# A minibinder on the helices of Schistosoma charged multivesicular body protein 1a

The target, charged multivesicular body protein 1a from Schistosoma, possibly a single domain of it: MFGNRTDKLQDSLIQLRISAKQVMRFSEKAARESEVQKQKLKKALTSGNIECGRIYAENAIRKQKESTNYLRMASRFDAVQSRVQTALTMNQVYFYRHCNFRW

The starting design, a 78-residue minibinder: MKEMTFEEMLKLLGKIAKLLVKNAKNKKEVKKAYKKAKKEFKKAKKKQDKDGSISKEELMIIGLDLLLEIVKAAKKAQ

The predicted pose of the binder on its target:
């Protein structure tokens, strides 16, 4: 009983931590993709391809926005983890009081 | 690495809500907050499907903000 409830909360915290790390990797990937688009933009402008340049610029902005949104997501995962961890502390105190009473 | 999906976020809301209900003195308040958050998250998904104004990342941010509201209600329900 005691270990099962604590294990479920700990499993959720592990998933949140894994998700936060995954989202950070997505942010880094999106930032690299934005940089790739910026290099394509530079090349297109040098070649006089203005319409292609417009597309690459739009892509770079979109990828940078995605990167920023992933960072915001990671911050929220961290906030949830912190607040759920507080609930874990209360859960451990609750089970400790019940277990001590019976044990 | 796959992005977290709508279904995965919805499952996360439920998992955390169930745990918080088990730990709350006022279980009704936590269940109420969960139902409200679930409804709002599904509404945001429908809006995304209709006009695409909400990006995939923005939908997940909305889901996480709603999860934070469930946790907040659970702390008050202690």
């Amino acid at each position: 009983m005691f270990g099962n409830r604590t294990d479920k909360l700990q499993d959720s915290l592990i998933q949140l931590r894994i998700s936060a790390k995954q989202v950070m990797r997505f942010s880094e990937k999106a930032a690299r993709e934005s940089e790739v688009q910026k290099q394509k933009l530079k090349k297109a402008l040098t070649s006089g391809n203005i319409e292609c340049g417009r597309i690459y610029a739009e892509n770079a902005i979109r990828k940078q926005k995605e990167s920023t949104n992933y960072l915001r997501m990671a911050s929220r995962f961290d906030a949830v983890q912190s607040r759920v961890q507080t609930a874990l502390t209360m859960n451990q105190v609750y089970f400790y009081r019940h277990c001590n009473f019976r044990w | 690495m796959k992005e977290m999906t709508f279904e995965e976020m919805l499952k996360l809301l439920g998992k955390i809500a169930k745990l918080l209900v088990k730990n709350a003195k006022n279980k009704k308040e936590v269940k109420k907050a969960y139902k409200k958050a679930k409804k709002e998250f599904k509404k945001a998904k429908k809006k995304q499907d209709k006009d695409g104004s909400i990006s995939k990342e923005e939908l997940m941010i909305i889901g996480l903000d709603l999860l934070l509201e469930i946790v907040k209600a659970a702390k008050k329900a202690q």

The site lies on the target's helices, roughly from Phe2 to Phe26 and from Asn69 to Tyr94, where nonpolar side chains mingle with arginines. Every structure and change in binding here is computed, not measured. Each variant is built on the template, the best design so far, and all substitutions are in the binder.

## The binder's helices and terminal loops

The starting design has no reliable placement on the target, so its residues have no contacts we can name. L68F+Q78Y puts aromatic rings in helix 3 and at the C-terminus. Where does this variant stand against the template? Behind it, in predicted binding. Its placement is also uncertain, leaving the loss unexplained.

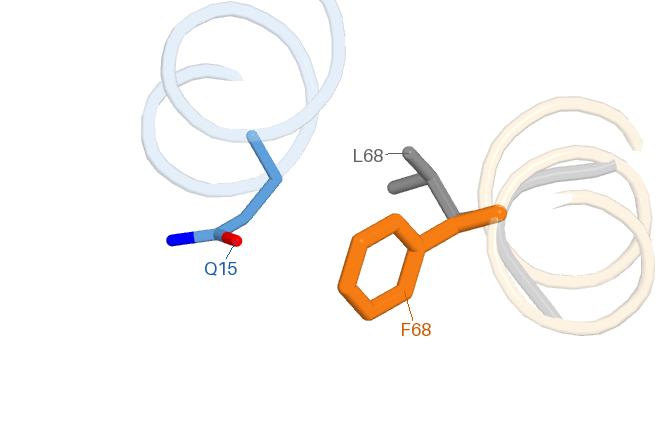
L68F near target Gln15, with the old binder laid onto the new pose, the old side chain gray, the new one orange and the target's residues blue. The close-ups each come from a single predicted structure, whose polar contacts are dashed; the text goes by what most predictions agree on, which may be fewer bonds.

K75I trades a flexible, charged lysine in helix 3 for a branched hydrocarbon. Could it boost binding? No, the prediction is weaker binding. The binder still finds no definite seat, so contacts offer no reason.

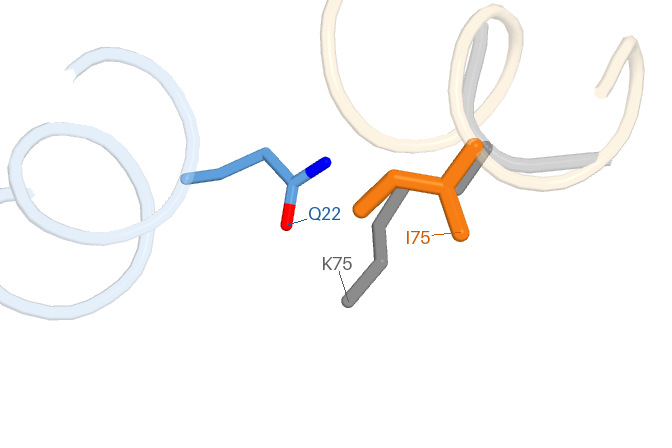
K75I near target Gln22, with the old binder laid onto the new pose.

K2D reverses a charge in the N-terminal loop. Does it weaken or strengthen the grip? It is expected to weaken it, again without a trustworthy arrangement to interpret.

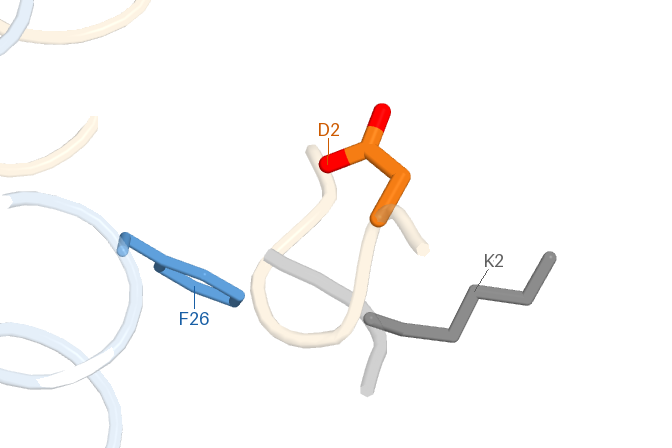
K2D near target Phe26.

L19A+D65S+V71F shortens a leucine in helix 1, and removes a charge and adds a ring in helix 3. How does it compare? It is predicted to underperform the template. The docking stays unresolved, and we cannot apportion the blame.

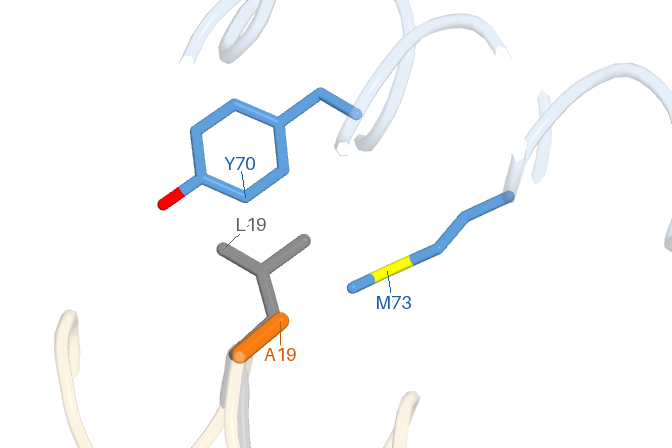
L19A near target Tyr70 and Met73, with the old binder laid onto the new pose.

V71I lengthens a valine in helix 3 by one carbon. Is the interaction likely to be reinforced? Yes, greatly, in the prediction, and this variant becomes the template. The binder now has a definite position, with Ile71 against target Val80, Arg83 and Val84. The extra carbon plausibly improves the fit to the valines and the hydrocarbon stem of the arginine.

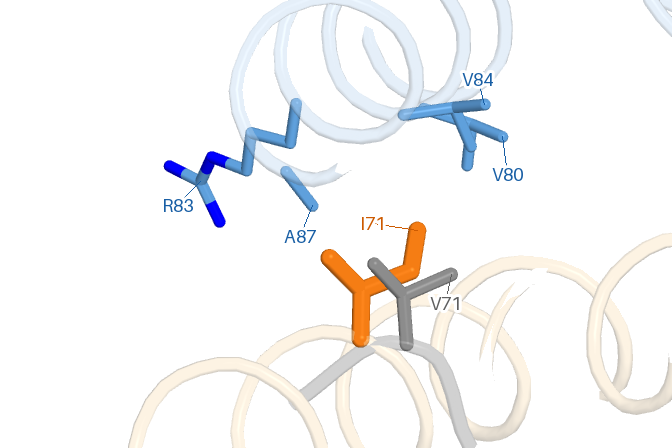
V71I beside target Val80, Arg83, Val84 and Ala87.

## The ends of helix 3 and the neighboring loops

K72E+Q78N changes binder Lys72, which has no lasting partner, and Gln78, which hydrogen-bonds to the backbone of target Ala87. What is the verdict? Strongly unfavorable for predicted binding. Glu72 forms a salt bridge with target Arg83, but the shorter Asn78 only grazes target Asn91, and binder Leu20 leaves target Leu88. Those losses may outweigh the bridge here, though neither substitution is isolated.

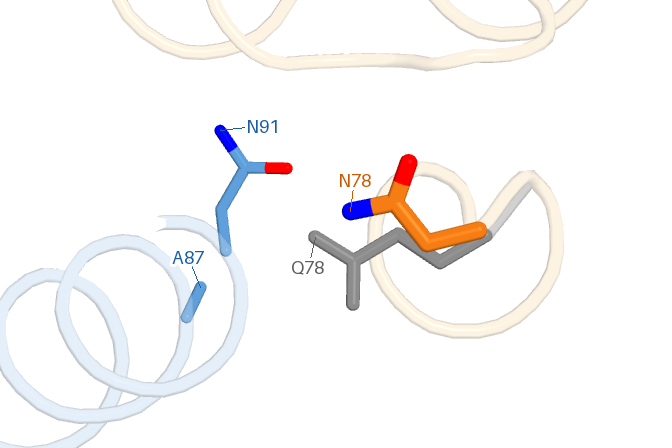
Q78N beside target Ala87 and Asn91.

E3V+E57P removes two glutamates that hydrogen-bond to target Tyr70. Binder Glu3 also touches target Phe26, while Glu57 lies against target Asn69, Tyr70 and Met73, close to the like charge of target Glu66. Where does this leave modelled binding? Behind the template. Val3 meets target Phe26 and Met73, Pro57 keeps only Tyr70, and binder Leu20 again loses target Leu88. The missing hydrogen bonds may cost more than relieving the repulsion gains.

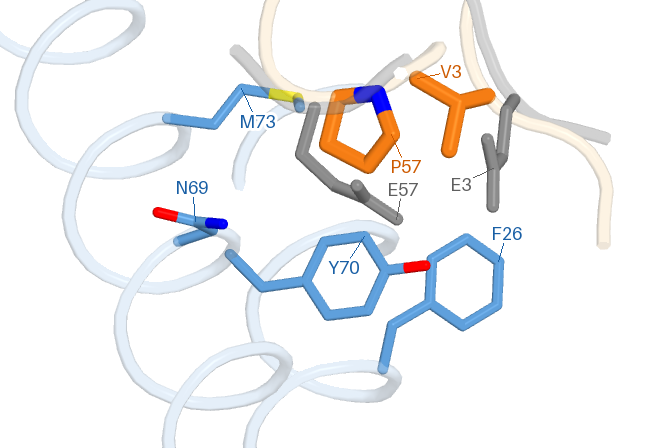
E57P and E3V with target Phe26, Asn69, Tyr70 and Met73.

K75I returns on a template in which binder Lys75 rests against target Ala87. Could it boost binding now? No, predicted binding falls sharply, and the placement becomes unreliable. A nonpolar residue beside alanine sounds reasonable, and the contacts do not explain the result.

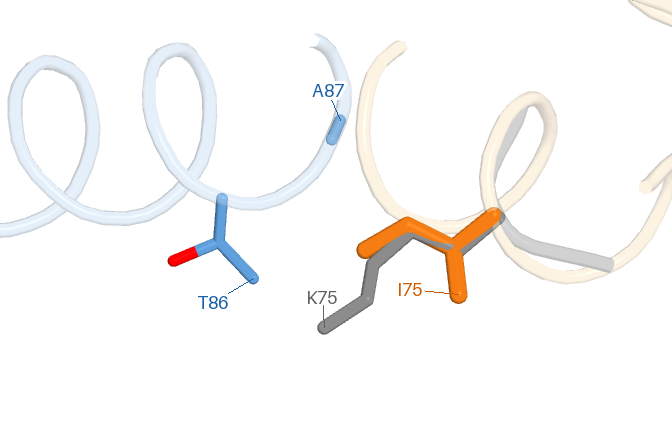
K75I near target Thr86 and Ala87, with the variant laid onto the earlier design's pose.

E3M+I71F replaces binder Glu3, the partner of target Phe26 and Tyr70, and Ile71, seated on target Val80, Arg83 and Val84. Does the grip weaken or strengthen? Neither, by prediction, and the template stays. The binder shifts: Met3 touches target Val23 and Phe26, and Phe71 keeps Arg83 and Val84 but loses Val80. Binder Met4 gains target Gln15 and Leu16 and a backbone hydrogen bond to Ser19, while binder Met1 leaves target Phe26, and binder Leu20 and Asn23 leave target Leu88. Gains and losses seem to cancel.

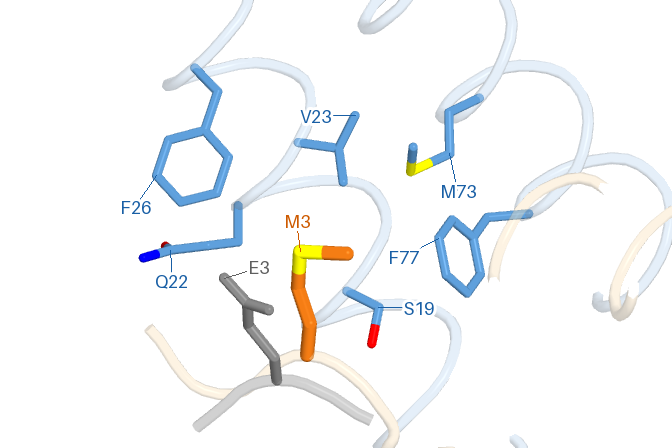
E3M with target Ser19, Gln22, Val23, Phe26, Met73 and Phe77, the old binder laid onto the new pose.

## Helix 1 alongside helix 3

V21I+N23S enlarges binder Val21, which has no regular target contact, and shrinks Asn23, which leans on target Leu88. How does it compare? It is predicted to underperform badly. Ile21 finds no partner, Ser23 merely brushes target Asn91, and binder Leu20 slips off Leu88. Losing that nonpolar contact with nothing in exchange may be the trouble.

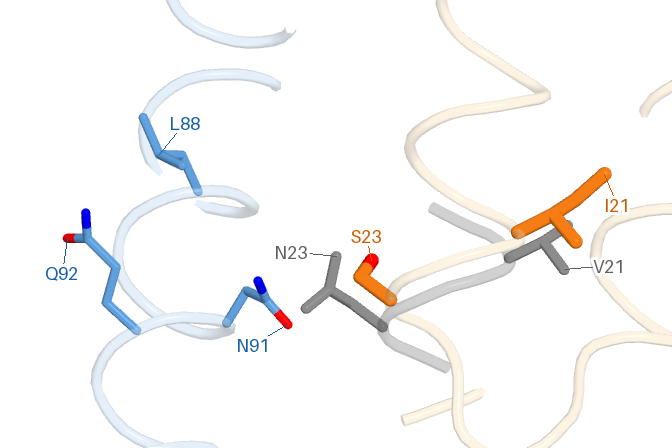
N23S and V21I near target Leu88, Asn91 and Gln92.

K22R+E57D preserves both charges. Binder Lys22 skims target Arg5, and Glu57 hydrogen-bonds to target Tyr70 and contacts Asn69 and Met73. Is the interaction reinforced? No, it is predicted to be severely undermined, with no dependable docking left. Aspartate may be too short for Tyr70, and binder Arg22 keeps a positive charge near Arg5, but either reason is conjecture.

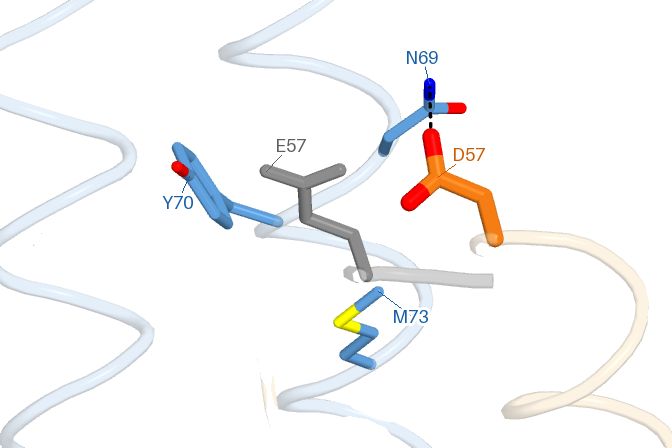
E57D near target Asn69, Tyr70 and Met73.

K75A cuts binder Lys75, the neighbor of target Ala87, down to a methyl group. What is the verdict? Very unfavorable, with much weaker computed binding and an uncertain position. Since isoleucine also loses on this template, lysine may help hold this particular arrangement.

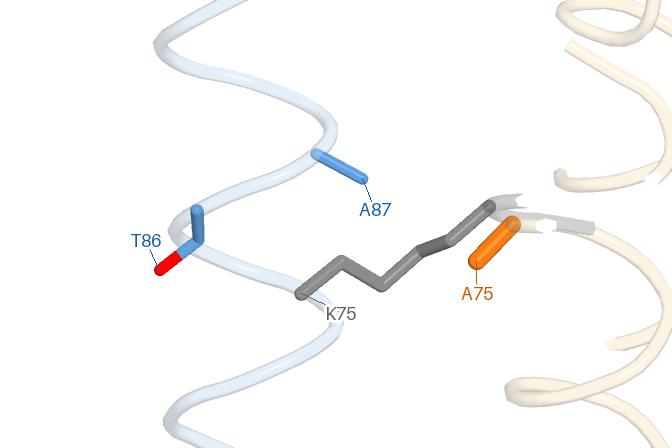
K75A near target Thr86 and Ala87.

K22Q+I61M+I71L alters binder Lys22, at the fringe of target Arg5; Ile61, against target Asn69, Arg72 and Met73; and Ile71, on target Val80, Arg83 and Val84. Where does it stand? Far behind in predicted binding, and no longer securely placed. Methionine and leucine lack isoleucine's branch near the backbone and may fit differently, but no single substitution can be blamed.

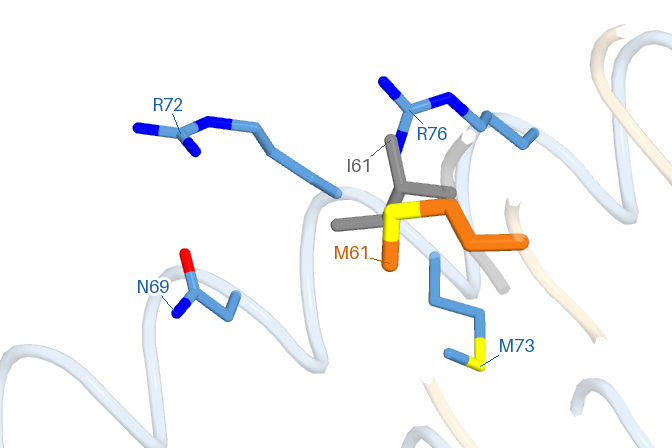
I61M near target Asn69, Arg72, Met73 and Arg76.

N23I+Q78N changes binder Asn23, which touches target Leu88, and Gln78, which bonds to the backbone of target Ala87. Could it boost binding? Yes, predicted binding improves, and this becomes the template. Ile23 lies against target Arg5, while Asn78 has no lasting contact. At the binder's N-terminus, Glu3 moves from target Phe26 and Tyr70 to Gln22, Met4 makes a backbone hydrogen bond to that glutamine, and Phe6 replaces Met1 on Phe26. Isoleucine may favor this rearrangement by covering the arginine's stem, though the credit belongs to the pair.

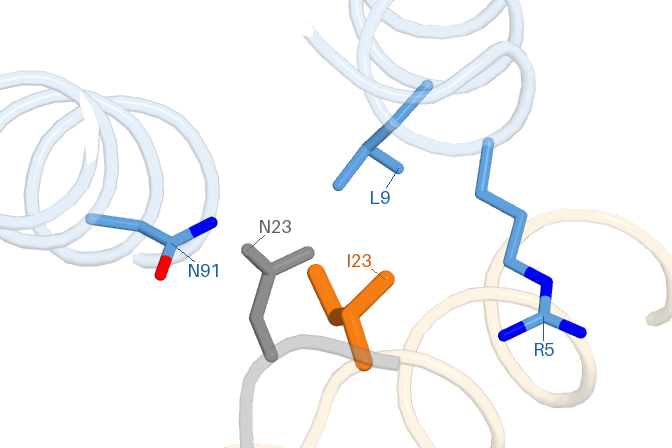
N23I with target Arg5, Leu9 and Asn91, the old binder laid onto the new pose.

K22E+K72E+K75I replaces three lysines. Binder Lys22 now lies against target Arg5, whereas Lys72 and Lys75 have no steady partners. Does the grip weaken or strengthen? It is predicted to strengthen, and all three substitutions enter the template. Glu22 forms a salt bridge with target Arg5, Glu72 forms one with target Arg83, and Ile75 settles on target Thr86, Ala87 and Met90. Complementary charge and added nonpolar contact probably contribute together. K72E and K75I both appear in earlier losing variants, so their value seems to depend on the surrounding residues and on how the binder sits.

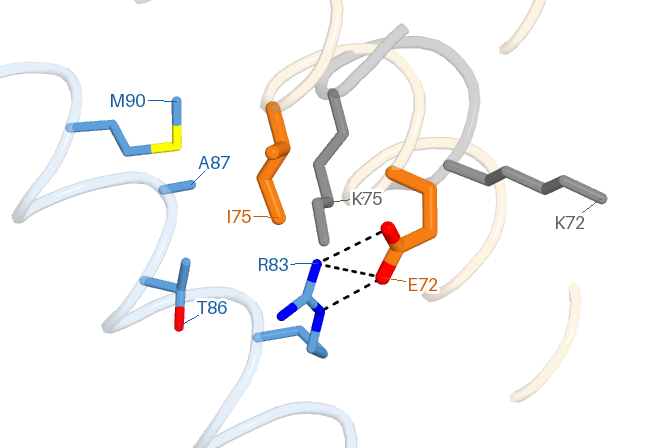
K75I and K72E beside target Arg83, Thr86, Ala87 and Met90.

I16V takes one carbon from binder Ile16, which touches target Leu9, Ser12 and Leu16. How does it compare? It is predicted to roughly match the template, which is retained. Val16 reaches only Leu9, suggesting that the other contacts matter little or are compensated.

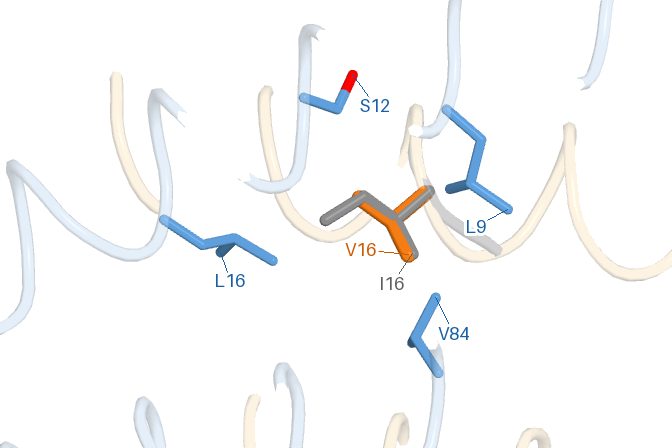
I16V with target Leu9, Ser12, Leu16 and Val84.

## The whole interface

The best design carries K22E+N23I+V71I+K72E+K75I+Q78N, has a confidently modelled interface and is predicted to bind far better than the start.

Its sequence: MKEMTFEEMLKLLGKIAKLLVEIAKNKKEVKKAYKKAKKEFKKAKKKQDKDGSISKEELMIIGLDLLLEIIEAAIKAN

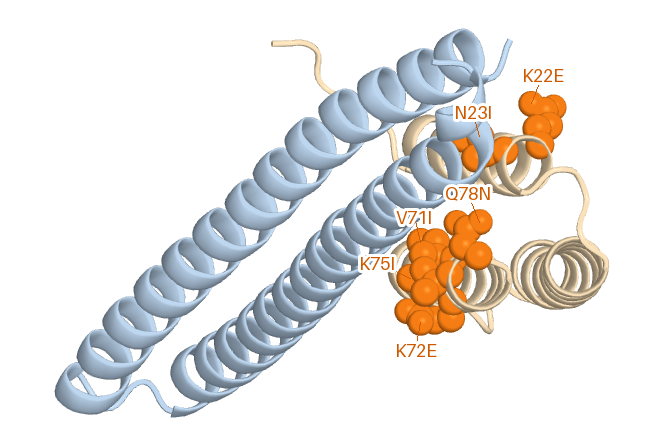
The final complex, with the target pale blue, the binder pale orange and side chains that differ from the start as orange spheres.

What does this target want? The predictions favor two binder helices with nonpolar faces. On helix 3, Ile71, the only gain traced to a single substitution, covers target Val80, Arg83 and Val84. Met60, Ile61, Leu64, Leu67 and Leu68 line the target from Met73 to Arg83, and Ile75 extends the strip to Met90. On helix 1, Phe6 meets target Phe26, Tyr70 and Met73, while Met9, Leu12, Ile16, Leu19 and Ile23 follow the target from Val23 back to Arg5. Valine serves about equally at binder position 16. Many of these positions are never varied, so their roles rest on the model alone.

Around that core, the predictions favor acidic side chains: binder Glu22, Asp65 and Glu72 pair with target Arg5, Arg76 and Arg83, and Glu57 hydrogen-bonds to target Tyr70. They argue against proline or aspartate at binder position 57, serine at 23 and leucine at 71, each seen only in combination, and against replacing Lys75 by itself on the earlier templates. A promising salt bridge or nonpolar contact appears to pay only when the rest of the binder sits in a way that supports it.